Student: Which surface of the target does this binder cover?

Tutor: A patch of strands and neighbouring loops, with a little helix, on a GFA family protein from Cyanophyceae. Every structure and binding outcome here is computed, not measured.

Student: The target sequence is: MKKTYRGSCHCGAVRYEVDLDLSQGTLKCNCSICTKTRAWLTTVQEDAFRLLSGYADLTEYQFNTKTIHHLFCKHCGVRSFGWGEDSESGRFYAIHISCLDDVLLDDLINAPIGYVDGRQDNWKISPIAIQHL

The starting antibody Fv is: VH: QITLKESGPTLVKPTQTLTLTCTFSGFSLSDKFVRVSWIRQPPGKALEWLALIKYDDRKTNNPSLKSRLTVTKDTSKNQVVLTMTNMDPVDTATYYCARNGDRGYLAYWGQGTLVTVSS VL: DIQMTQSPSSLSTSVGDRVTITCRASQGVHYVLAWYQQKPGKAPKLLIYEASKLQSGVASRFSGSGSGTDFTFTISSLQPEDVATYFCQQNADYPFTFGQGTKLEIK

Numbering is sequential along each chain. H: and L: mark the binder's heavy and light chains, and target residues have no prefix. What do L:Y31N and L:Y94N do together?

Tutor: L:Y31 in CDR-L1 rests against R91 and hydrogen-bonds to Y93. L:Y94 in CDR-L3 contacts A56 and D57, hydrogen-bonding to the latter. This mutant comes out far behind the parent sequence, meaning the best design so far. The prediction cannot place it reliably. Losing aromatic surface may be responsible, but neither substitution can be blamed separately.

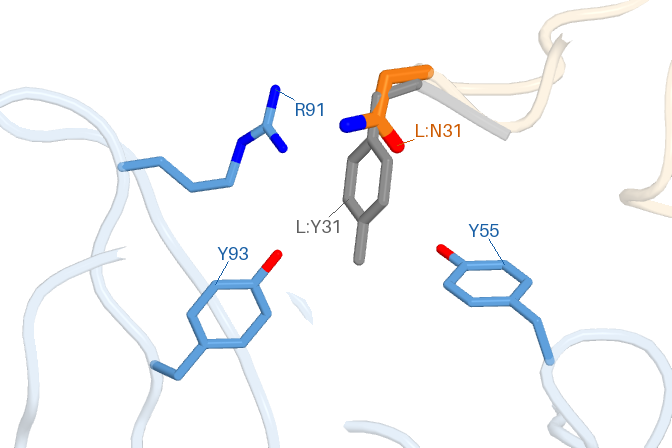
L:Y31N overlaid on the parent pose, with the old side chain gray, the new one orange, and target Y55, R91 and Y93 blue. Throughout, dashed lines are the polar contacts of just the one model drawn; the text follows the consensus of the predictions, so the two can differ.

Student: What about H:F33H in CDR-H1?

Tutor: H:F33 lies against L52. The substitution is predicted to be strongly beneficial and enters the parent sequence. Histidine keeps that contact, while the H:K32 backbone gains a hydrogen bond to R15, and H:R35 reaches S53 and the A13 backbone. H:K54 loses its bond to A13, and L:H30 leaves Y55. A smaller, more polar side chain may let the loop settle better.

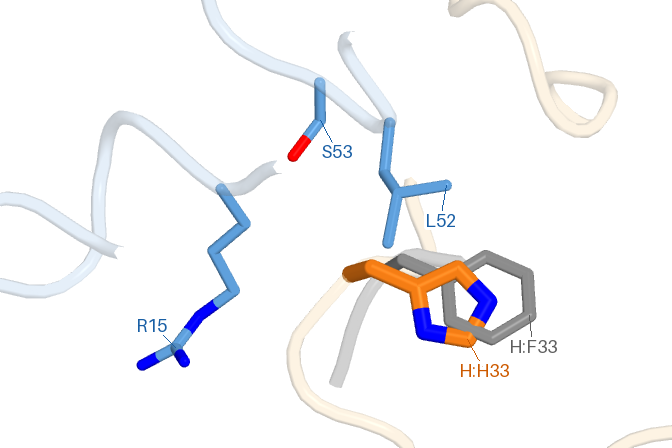
H:F33H with target R15, L52 and S53.

Student: And H:R58I in CDR-H2?

Tutor: H:R58 touches C11 and hydrogen-bonds to its backbone. In the prediction, the mutant falls far behind. Isoleucine finds no stable contact, and the bonds from H:Y55 to R15 and H:N100 to L52 disappear. This target loop probably needs arginine's reach and hydrogen-bond donors.

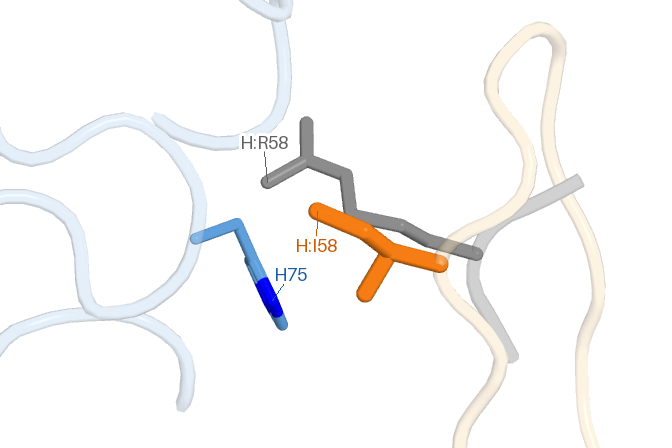
H:R58I with target H75, the parent overlaid on the new pose.

Student: How does L:E50L in CDR-L2 fare?

Tutor: L:E50 forms a salt bridge with R91 but sits near the similarly charged E46. Leucine is predicted to be deleterious. It contacts R50, the binder shifts, and H:K32 loses R15, although new contacts form elsewhere. The salt bridge may be worth more than relief from the repulsion.

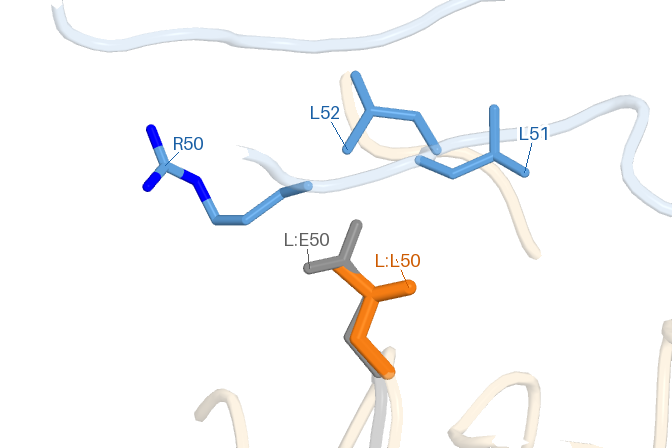
L:E50L with target R50, L51 and L52, the parent overlaid on the new pose.

Student: What happens with H:R103Y in CDR-H3?

Tutor: H:R103 lies along R50. Tyrosine comes out far behind in the prediction. It still meets R50, so that contact alone explains little. Indirect effects may matter, since H:N100 loses its bond to the L52 backbone and L:K53 no longer packs against E46.

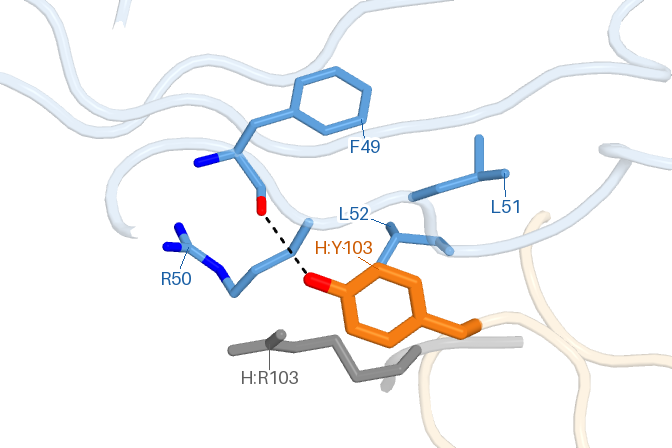
H:R103Y with target F49, R50, L51 and L52.

Student: What does L:D93K in CDR-L3 do?

Tutor: L:D93 makes a salt bridge with K74. Reversing the charge is predicted to be deleterious. Lysine only grazes A56, and the lost charge pairing is the likely cost.

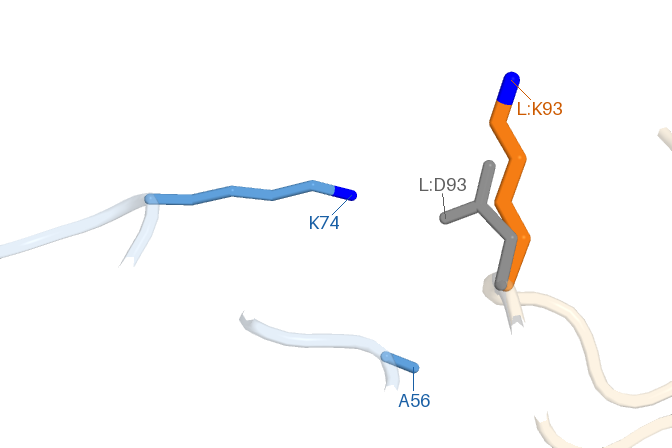
L:D93K with target A56 and K74.

Student: And H:G104D in CDR-H3?

Tutor: H:G104 just brushes L51 and L52. This mutant comes out ahead in the prediction and becomes the parent sequence. Aspartate contacts S53 and hydrogen-bonds to the backbone of G54 and Y55, while its own backbone bonds to that of L52. A carboxylate can accept hydrogen bonds from backbone amides, which probably anchors it where the target strand turns into a loop.

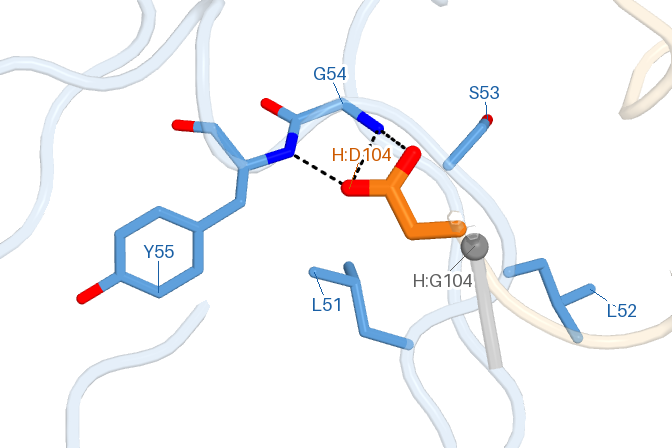
H:G104D with target L51, L52, S53, G54 and Y55.

Student: What about L:V32Y in CDR-L1?

Tutor: L:V32 sits against Y55. The prediction puts the mutant far behind. Tyrosine also touches Y55, but the binder moves and H:K32 loses R15, despite some new heavy-chain contacts. The ring may be too bulky for the space valine occupies.

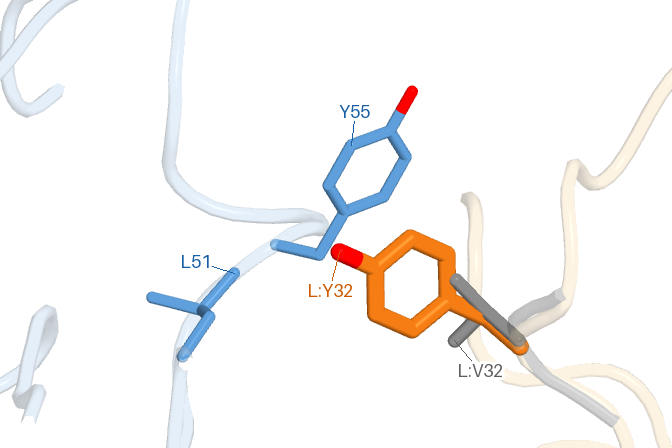
L:V32Y with target L51 and Y55, the parent overlaid on the new pose.

Student: How do H:R35N and L:A92I fare together?

Tutor: H:R35 in CDR-H1 contacts S53, and L:A92 in CDR-L3 only skims Y55 and A56. The pair is predicted to be beneficial, so both join the parent sequence. Asparagine hydrogen-bonds to S53, and isoleucine packs against Y55. Either the polar match or the added hydrophobic contact could help, but their contributions cannot be separated.

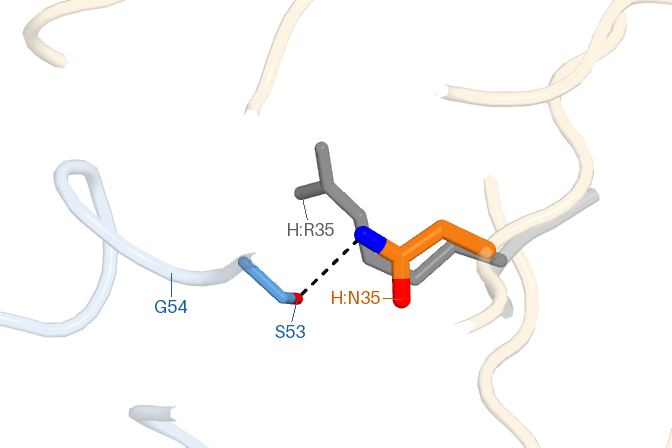
H:R35N with target S53 and G54.

Student: What does L:Y94D do?

Tutor: L:Y94 still covers A56 and D57 and hydrogen-bonds to D57. Aspartate is predicted to be strongly deleterious, and no reliable pose emerges. As with asparagine earlier, the missing ring is a plausible cause, and a negative charge beside D57 may add repulsion.

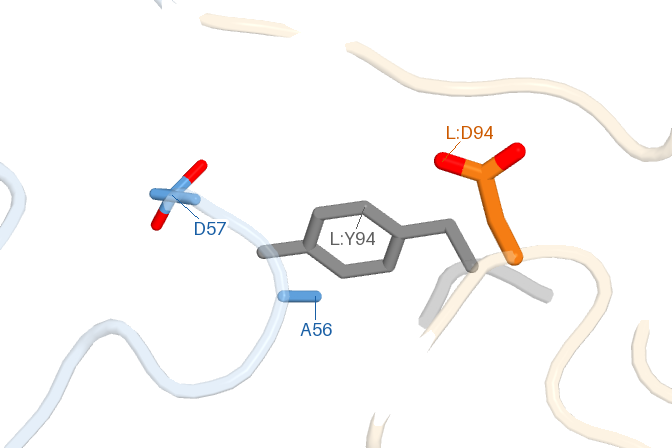
L:Y94D with target A56 and D57.

Student: And L:Y31R?

Tutor: L:Y31 now rests against both W83 and R91, with its hydrogen bond to Y93. The mutant comes out far behind in the prediction. Arginine instead forms a salt bridge with E46, and H:H33 replaces H:K32 at R15. The new charge pair apparently cannot make up for the tyrosine's packing and hydrogen bond.

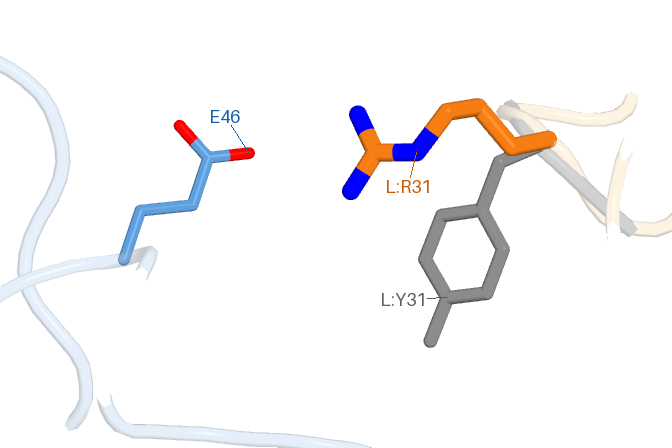
L:Y31R with target E46, the parent overlaid on the new pose.

Student: What happens with H:D104E?

Tutor: In the current parent sequence, H:D104 pairs backbone to backbone with L51, contacts L51 and S53, and bonds to the G54 and Y55 backbone. Glutamate is predicted to be neutral, so aspartate stays. All those contacts persist, suggesting that the carboxylate matters more than its exact reach. Elsewhere, H:K32 loses R15 and H:H33 gains a bond to E17.

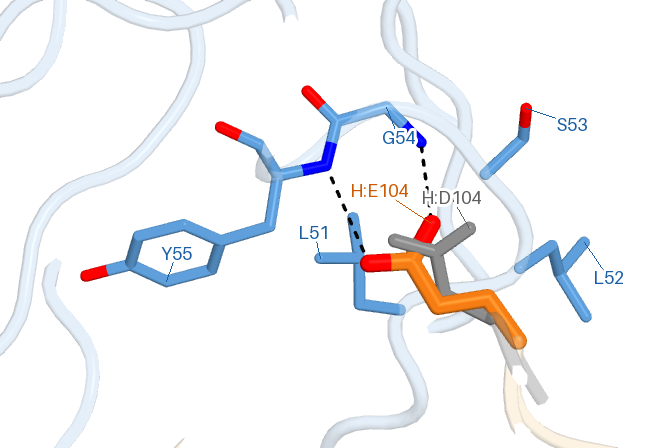
H:D104E with target L51, L52, S53, G54 and Y55.

Student: How about H:H33S?

Tutor: H:H33 leans on L52. The mutant comes out about level in the prediction, and histidine is retained. Serine touches L52 too, so a ring seems unnecessary. That fits a preference for something smaller and more polar than phenylalanine.

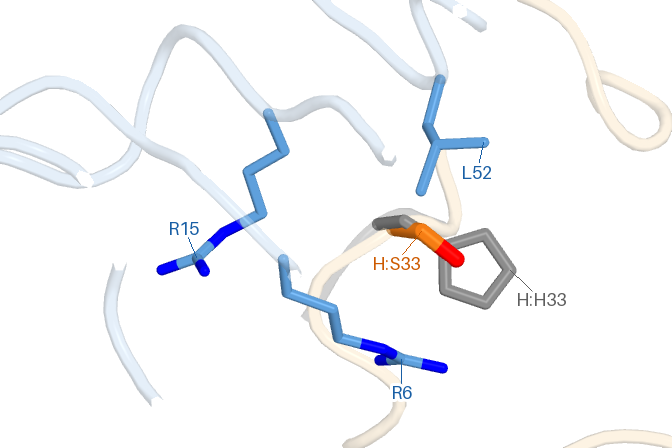
H:H33S with target R6, R15 and L52.

Student: What about H:D102E in CDR-H3?

Tutor: H:D102 makes only glancing contact with L51 and L52. The substitution is predicted to be deleterious. Glutamate hardly reaches L52, and hydrogen bonds vanish from H:N35 to S53, H:K54 to A13 and H:N100 to L52. Aspartate may help shape the loop and so position its neighbours.

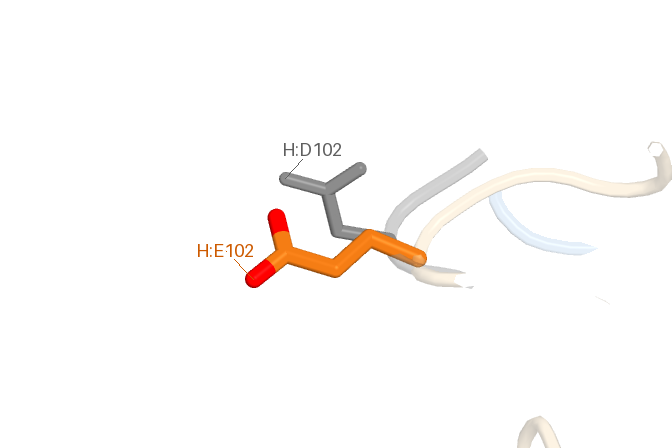
H:D102E, with no target residue near enough to be drawn.

Student: And L:K53H in CDR-L2?

Tutor: L:K53 lies against E46 and forms a salt bridge with it, close to the positive R91. Histidine is predicted to be neutral, so lysine remains. The new side chain hydrogen-bonds to E46, and less repulsion from R91 may offset the lost salt bridge.

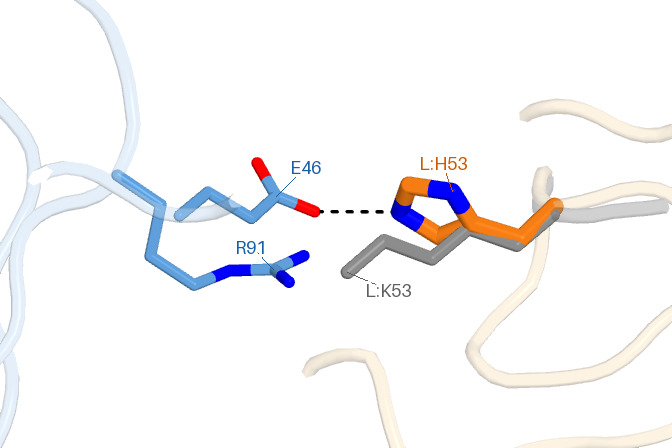
L:K53H with target E46 and R91.

Student: Which design is best overall?

Tutor: The one carrying H:F33H, H:R35N, H:G104D and L:A92I. It comes out far ahead of the start in the prediction, with a confidently modelled interface.

Its sequence is: VH: QITLKESGPTLVKPTQTLTLTCTFSGFSLSDKHVNVSWIRQPPGKALEWLALIKYDDRKTNNPSLKSRLTVTKDTSKNQVVLTMTNMDPVDTATYYCARNGDRDYLAYWGQGTLVTVSS VL: DIQMTQSPSSLSTSVGDRVTITCRASQGVHYVLAWYQQKPGKAPKLLIYEASKLQSGVASRFSGSGSGTDFTFTISSLQPEDVATYFCQQNIDYPFTFGQGTKLEIK

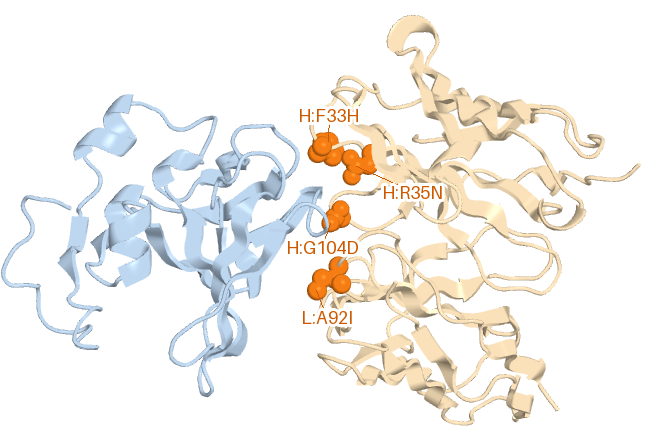
The whole final complex, with the target pale blue, the binder pale orange, and side chains that differ from the start as orange spheres.

Student: What does this target want from a binder?

Tutor: The predictions favor hydrogen bonds to its backbone: a carboxylate of either length at H:104 for G54 and Y55, and arginine at H:58 for C11. They prefer histidine or serine to phenylalanine at H:33 beside L52. Asparagine at H:35 for S53 and isoleucine at L:92 for Y55 are supported only as a pair.

On the light chain, they favor tyrosine at L:31 against W83, R91 and Y93, and at L:94 against A56 and D57. Acidic residues suit L:50 and L:93, facing R91 and K74, while lysine or histidine at L:53 can serve E46.

The predictions argue against removing those tyrosines or acidic residues, placing a large ring at L:32, swapping H:R103 for tyrosine, or lengthening H:D102, even though it scarcely meets the target.